# Designing a nanobody against chromosomal protein MC1

Target, chromosomal protein MC1: SNTRNFVLRDEEGNEHGVFTGKQPRQAALKAANRGDGTKSNPDVIRLRERGTKKVHVFKAWKEMVEAPKNRPDWMPEKISKPFVKKEKIEKIE

Starting nanobody, numbered sequentially along the chain: QVKLQESGGGLVQPGGSLRLSCASSVPLAILVVTGWYRQAPGKQRELVAGIFNYGGPIYADSVKGRFTISRDDAKNTVFLQMNSLTTEDTAVYYCNAIELVGTLFVFYWGQGTQVTVSS

Predicted complex (target, then binder):
Amino acid sequence: SNTRNFVLRDEEGNEHGVFTGKQPRQAALKAANRGDGTKSNPDVIRLRERGTKKVHVFKAWKEMVEAPKNRPDWMPEKISKPFVKKEKIEKIE
Amino acid sequence: QVKLQESGGGLVQPGGSLRLSCASSVPLAILVVTGWYRQAPGKQRELVAGIFNYGGPIYADSVKGRFTISRDDAKNTVFLQMNSLTTEDTAVYYCNAIELVGTLFVFYWGQGTQVTVSS
Repeated sequence: SNTRNFVLRDEEGNEHGVFTGKQPRQAALKAANRGDGTKSNPDVIRLRERGTKKVHVFKAWKEMVEAPKNRPDWMPEKISKPFVKKEKIEKIE
Repeated sequence: QVKLQESGGGLVQPGGSLRLSCASSVPLAILVVTGWYRQAPGKQRELVAGIFNYGGPIYADSVKGRFTISRDDAKNTVFLQMNSLTTEDTAVYYCNAIELVGTLFVFYWGQGTQVTVSS
């Protein structure tokens, strides 16, 4: 399978939640959706790919943005959109 | 190119239940909305249910309380559980996905699956 599994990691090294994606960014966007980050106060998320010692670190937030003009009628004019910015990759022991 | 494949349609008696499935060729997390529309003969296609990547579901008024949309991210699959079916639910049901590409939505459609509710 091309799908990779990532777990959220807190600063104490506890891991919870499983997020999937073909790339770490896809998993990070899922995590951003479920968080409380804002552009001015983003969350820091740490995703370890299962089976590796690589931890992908992102800043993550959500913004209300204008929906594209071709939005379907039932969709609100503004929608919540997650954003992530890659910060670094850390290795653990 | 997002490809969507529906399954689970069929013939059912009034009061019965069906569960529709829609498999996506891409992870659901990259799609802004996935969901279901339906089109009955002589009527326009209408939203049945959708589930946002960032939030919970939305339902058409006519199906609230009877239909439940859900997703399985590991299988890239969206489901529509349809309970308490009536003849008014007879339609071709289409899986739909919306992706934000640049500044525009791009819409993807499945081929449709027939749901027929009759005695």

All structures and binding effects described here are computed, and none has been tested by experiment.

## The binder's CDR loops

Q: What does F52->I/F107->D, in the binder's CDR2 and CDR3, do in round 1?

A: It gives a predicted loss against the starting sequence, which serves as the template (the best design so far). Two aromatic rings give way to a branched aliphatic group and a small acid. Neither design can be placed reliably on MC1, so the comparison is uncertain and no contact explains it.

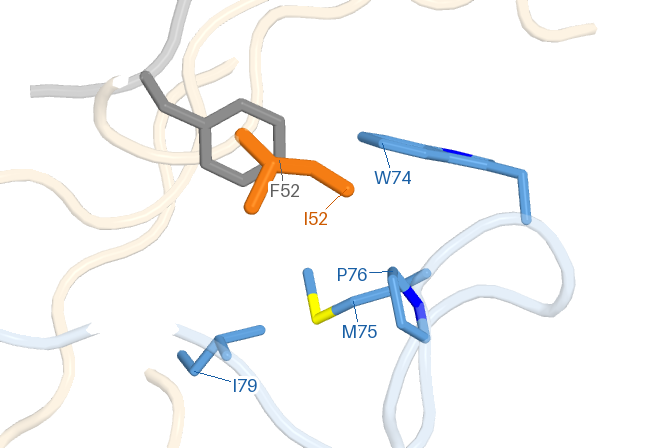
Binder mutation F52->I near target W74, M75 and I79, with the old side chain gray, the new one orange and target residues blue. The close-ups each come from a single predicted structure, whose polar contacts are dashed; some don't hold up in repeat predictions, and the text doesn't count them.

Q: Round 2 makes the single CDR3 mutation F105->V. How does it fare?

A: It is expected to reduce affinity. Valine is hydrophobic too, but offers much less surface than phenylalanine. The ring's size or shape may matter, although this is a weak inference while both binding modes are unresolved.

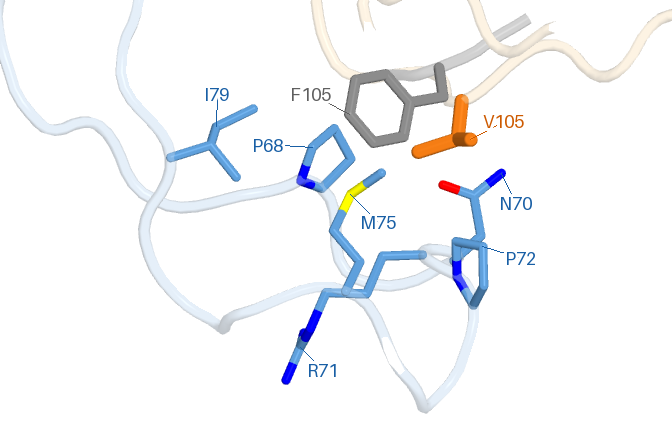
Binder mutation F105->V with target P68, N70, R71, P72, M75 and I79.

Q: What comes of N53->D/Y54->F/F107->P in round 3?

A: The result is a predicted loss. CDR2 acquires a negative charge and loses a hydroxyl, while CDR3 trades a ring for a proline that restricts the backbone. The position on MC1 remains uncertain, and the three effects cannot be separated.

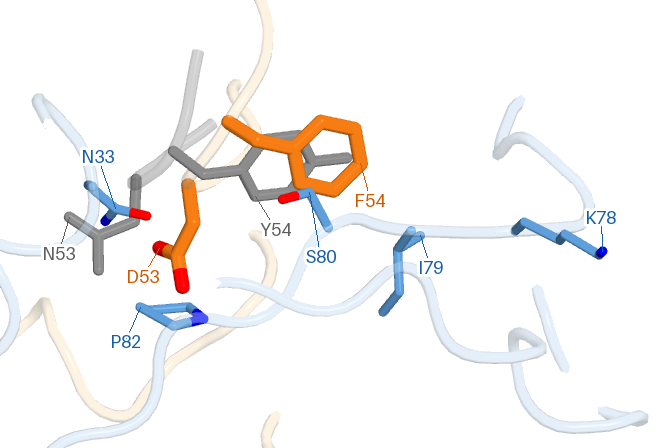
Binder mutations N53->D and Y54->F near target N33, I79 and S80.

Q: How does round 4 turn out, with N53->M/Y54->L/I98->T?

A: Affinity is expected to fall. The two CDR2 side chains become nonpolar, and position 98 in CDR3 becomes smaller and more polar. There is still no dependable model of the complex to say why this scores below the template.

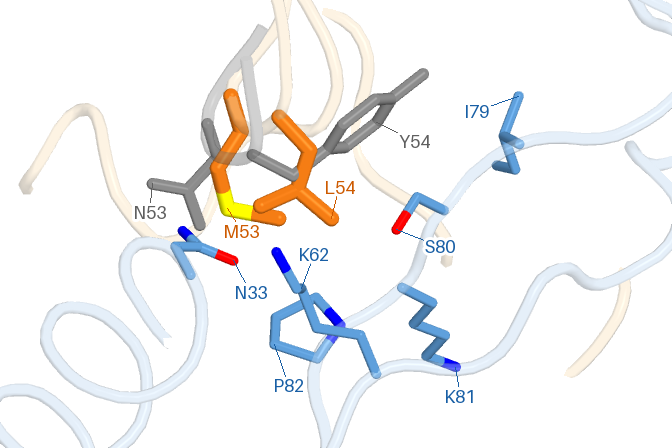
Binder mutations N53->M and Y54->L near target N33, I79, S80 and K81.

Q: Round 5 tries Y54->H/L100->W/F105->W. What is the effect?

A: The combination brings a predicted loss. It puts a smaller, polar ring in CDR2 and two bulky indoles in CDR3. The added aromatic surface does not settle the nanobody on MC1, and no single mutation can be blamed.

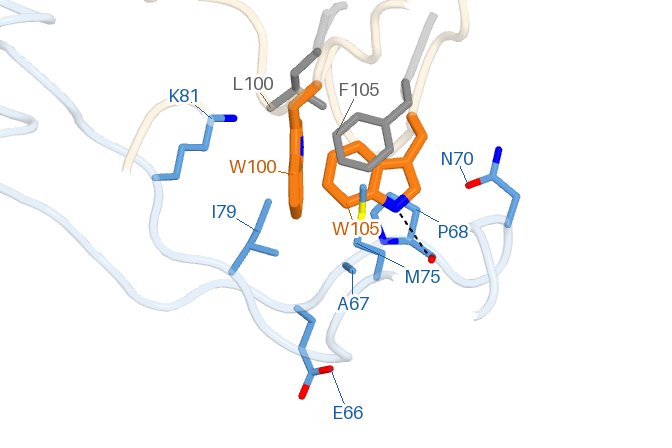
Binder mutations L100->W and F105->W with target P68, N70, M75, I79 and K81.

Q: What happens with V32->L/L104->K/F107->P in round 6?

A: These mutations are expected to reduce affinity. They lengthen a hydrophobic side chain in CDR1 and add a positive charge and a proline to CDR3. The docking is again too uncertain to supply a reason.

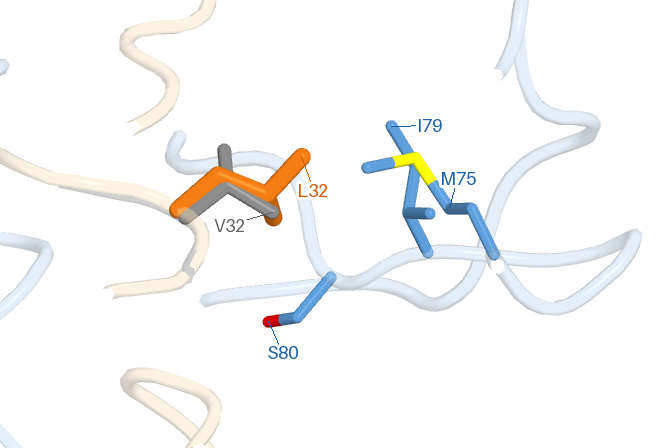
Binder mutation V32->L near target M75, I79 and S80, with the old binder superimposed on the new pose.

Q: Round 7 pairs N53->I/F105->V, in CDR2 and CDR3. What follows?

A: A predicted loss follows, with neither design reliably positioned. Adding a hydrophobic side chain at 53 does not lift the valine variant of round 2 above the template, which is still the starting sequence.

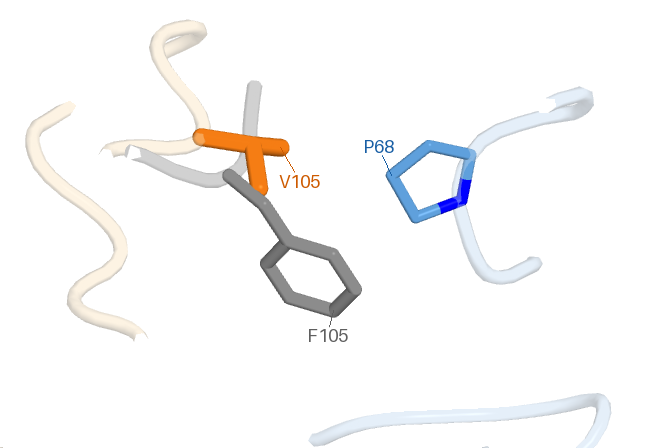
Binder mutation F105->V near target P68, with the old binder superimposed on the new pose.

## CDR3 position 100

Q: What does L100->Y do on its own in round 8?

A: It gives a predicted gain and becomes the template. The nanobody now adopts a well-defined position, with binder Y100 resting against target P68 in a loop and I79 and K81 in a strand. A flat ring suits a proline and the hydrocarbon parts of isoleucine and lysine, while the hydroxyl tolerates water. That broader surface plausibly helps seat CDR3, though no hydrogen bond from Y100 appears.

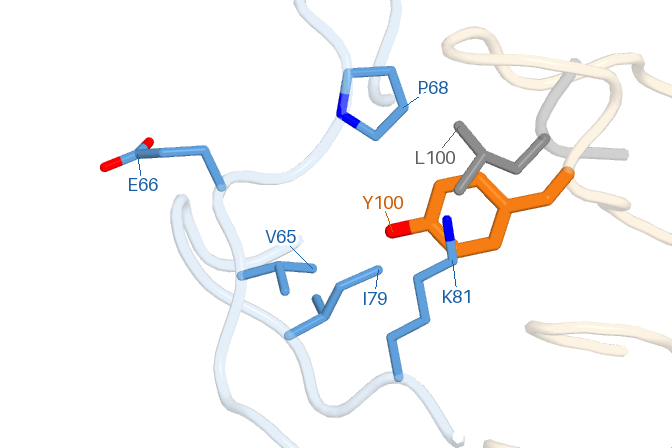
Binder mutation L100->Y with target V65, E66, P68, I79 and K81.

## CDR2 and the middle of CDR3

Q: Round 9 removes a CDR2 side chain with N53->G. What is the result?

A: Predicted affinity is essentially unchanged, and the template stays. Binder N53 only grazes N33 in a target helix, and glycine makes no lasting contact, so the amide seems to contribute little. Elsewhere, binder F105 gains packing against target N70, while binder Y54 loses its contact with target S80.

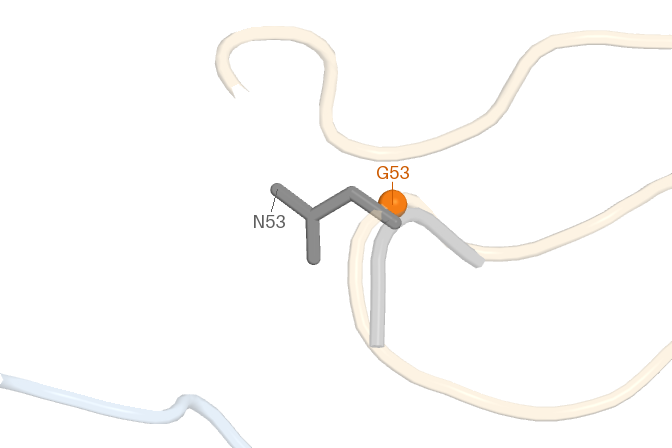
Binder mutation N53->G, with the old binder superimposed on the new pose and no target residue near enough to draw.

Q: How does L104->F/F105->I, in CDR3, fare in round 10?

A: It causes a large predicted loss. In the template, binder L104 just brushes target P68 and N70. Binder F105 is far more involved, nestling among target P68, R71, P72, M75 and I79 while its backbone hydrogen-bonds to N70. The variant has no well-defined binding mode. Branched isoleucine may fill this largely nonpolar site less well than a flat ring, although position 104 changes too.

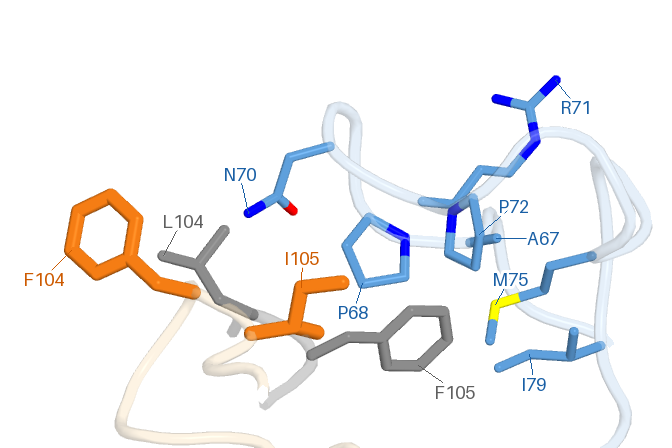
Binder mutations L104->F and F105->I with target P68, N70, R71, P72, M75 and I79.

Q: Round 11 changes the same pair to L104->N/F105->W. What happens?

A: Affinity is expected to drop sharply. The model can no longer place the nanobody with confidence, so neither the light contacts at 104 nor the extensive ones at 105 can be traced. Tryptophan is aromatic but may be too large for the space phenylalanine occupies. The polar asparagine at 104 could also contribute.

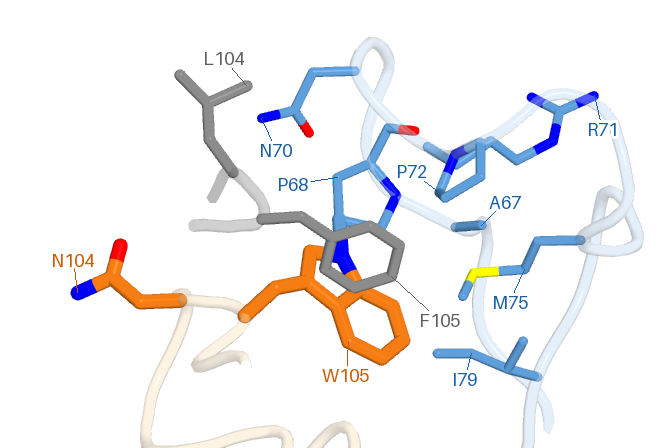
Binder mutations L104->N and F105->W with target P68, N70, R71, P72, M75 and I79.

Q: What is the outcome of N53->G/Y54->D, in CDR2, in round 12?

A: The pair is expected to enhance affinity and is carried into the template. Binder position 53 still skims target N33. Binder Y54 lies against target N33 and S80, whereas D54 keeps only N33. Binder I30 now meets target L29 and binder F105 presses against target N70, while binder F52 loses target M75.

Since N53->G alone is neutral, the aspartate probably makes the difference, at least beside glycine. A small acid may suit this lysine-rich target, but D54 forms no salt bridge, so the reason is uncertain.

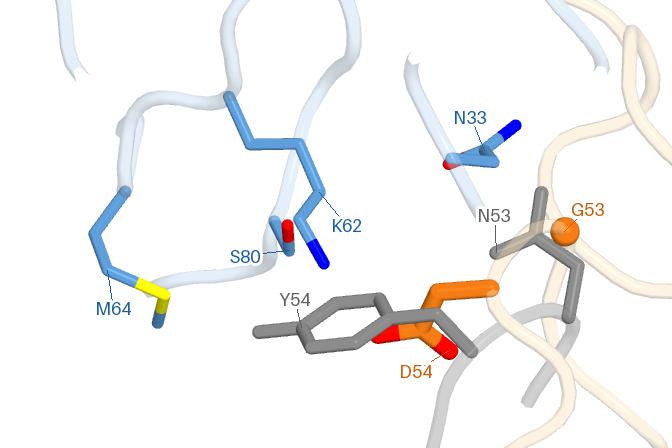
Binder mutations N53->G and Y54->D with target N33, K62, M64 and S80.

## CDR3 along the target loop, and nearby CDR2 positions

Q: Round 13 introduces L104->F/V106->T/F107->Y in CDR3. How does it compare?

A: It yields a predicted gain, and all three mutations join the template. Binder Y107 keeps phenylalanine's contact with target P72 and adds a hydrogen bond to the backbone of target N70, as its new hydroxyl would allow. Binder L104 lies against target K69 and N70 in the outgoing template, while F104 only brushes P68 and N70. Position 106 has no lasting contact before or after.

The hydrogen bond is a plausible contributor, but no mutation is isolated. The tolerance of F104 here also points to F105->I as the likelier problem in round 10.

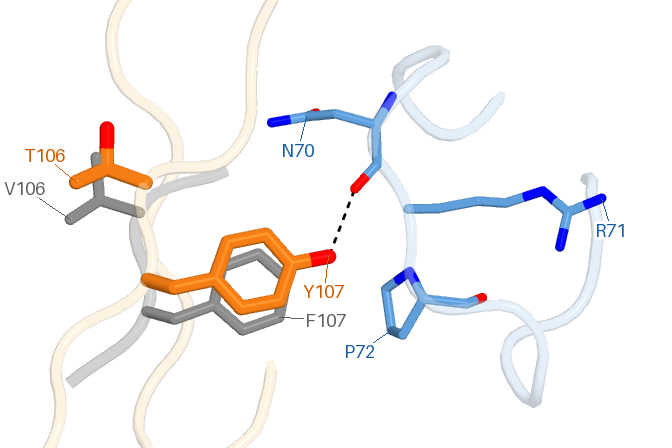
Binder mutations V106->T and F107->Y with target N70, R71 and P72.

Q: What does G53->E/F105->W, spanning CDR2 and CDR3, do in round 14?

A: It produces a large predicted loss. In the template, binder G53 lightly touches target N33, and binder F105 contacts target P68, N70, R71, P72, M75 and I79 while holding its backbone hydrogen bond. The variant cannot be docked reliably. Sharing F105->W with round 11 strengthens the suspicion that an indole fits poorly, though glutamate in place of flexible glycine may also hurt.

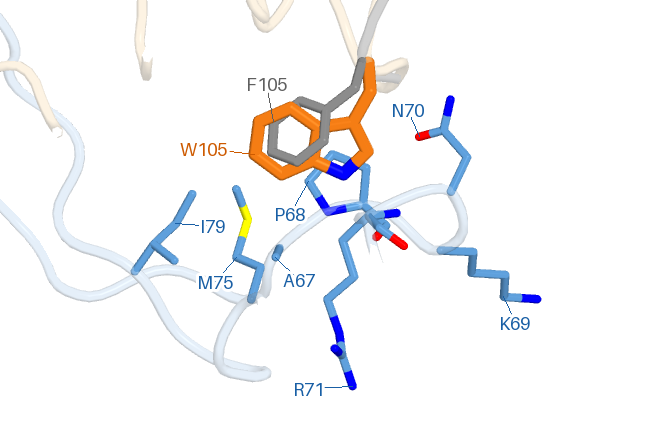
Binder mutation F105->W with target P68, N70, R71, M75 and I79, the variant being superimposed on the earlier design's pose.

Q: Round 15 combines P57->I in CDR2 with E99->K in CDR3. What is the effect?

A: Affinity is expected to improve, and both mutations are kept. Neither position makes a persistent contact with MC1 before or after, so the contacts do not explain the gain. Removing a proline and reversing a charge could alter the binder's own loops, but that is conjecture.

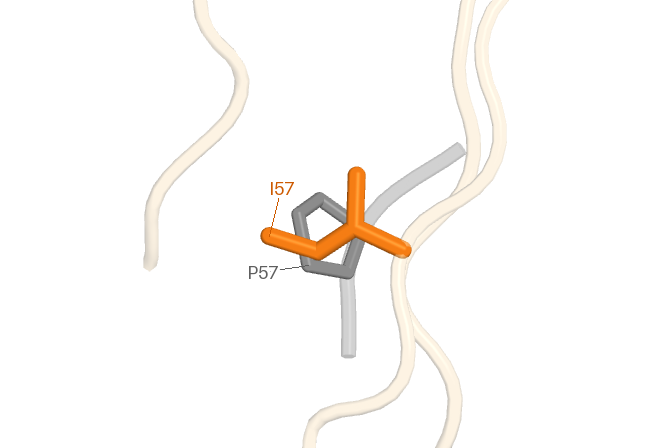
Binder mutation P57->I, with no target residue near enough to draw.

Q: How does Y100->L/F104->G/Y107->F, all in CDR3, fare in round 16?

A: The outcome is a predicted loss, and the template stays. Binder L100 touches target P68 and K81 as Y100 does, so the tyrosine is not indispensable for docking in this background. Position 104 still grazes target P68 and N70. Binder F107 keeps target P72 but loses the hydrogen bond to N70. Elsewhere, binder D54 gains target S80 and binder I98 gains target W74, while binder P27 loses target F19.

The missing hydrogen bond fits the reading of round 13, but a smaller side chain at 100 or a more flexible backbone at 104 could share the blame.

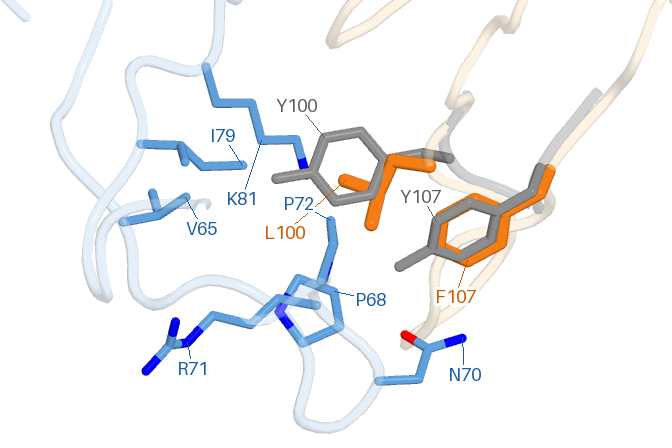
Binder mutations Y100->L and Y107->F with target P68, N70, P72, I79 and K81.

## The whole interface

The best design is the template from round 15, carrying N53->G/Y54->D/P57->I/E99->K/L100->Y/L104->F/V106->T/F107->Y. It has a confidently modelled interface and a large predicted gain over the start.

Its sequence: QVKLQESGGGLVQPGGSLRLSCASSVPLAILVVTGWYRQAPGKQRELVAGIFGDGGIIYADSVKGRFTISRDDAKNTVFLQMNSLTTEDTAVYYCNAIKYVGTFFTYYWGQGTQVTVSS

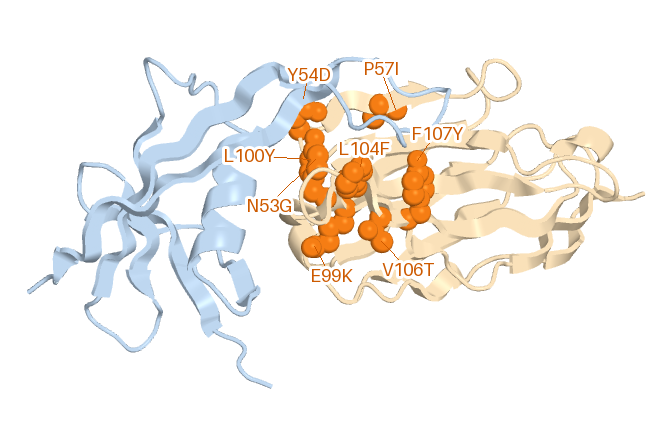
The whole final complex, with the target pale blue, the binder pale orange and side chains that differ from the start as orange spheres.

Q: What does MC1 want from a binder?

A: The predictions favor an aromatic CDR3 against the target's proline-rich loop and adjoining strand. Binder position 105 suits phenylalanine, set among target P68, R71, P72, M75 and I79 with a backbone hydrogen bond to N70. Tyrosine is favored at 100, against target P68 and K81, and probably at 107, where it covers target P72 and bonds to the N70 backbone. Binder I98 adds hydrophobic contact with P72.

Other modelled contacts come from residues retained from the start, and their preferences are largely untested. Target W74 is surrounded by binder V33, L47, F52 and I58 and hydrogen-bonds to framework Y37, with F52 also reaching target M75. In CDR1, binder P27, A29 and I30 meet target F19, K30 and Q26, respectively. Framework D73 lies against target K30 and forms a salt bridge with target R34, although the binder's own R71 puts a like charge nearby.

Near target N33, the predictions favor the small binder pair G53 and D54, while binder positions 57, 99 and 106 need no direct contact. Above all, they argue against replacing F105: every variant with valine, isoleucine or tryptophan there shows a predicted loss, though usually alongside other mutations.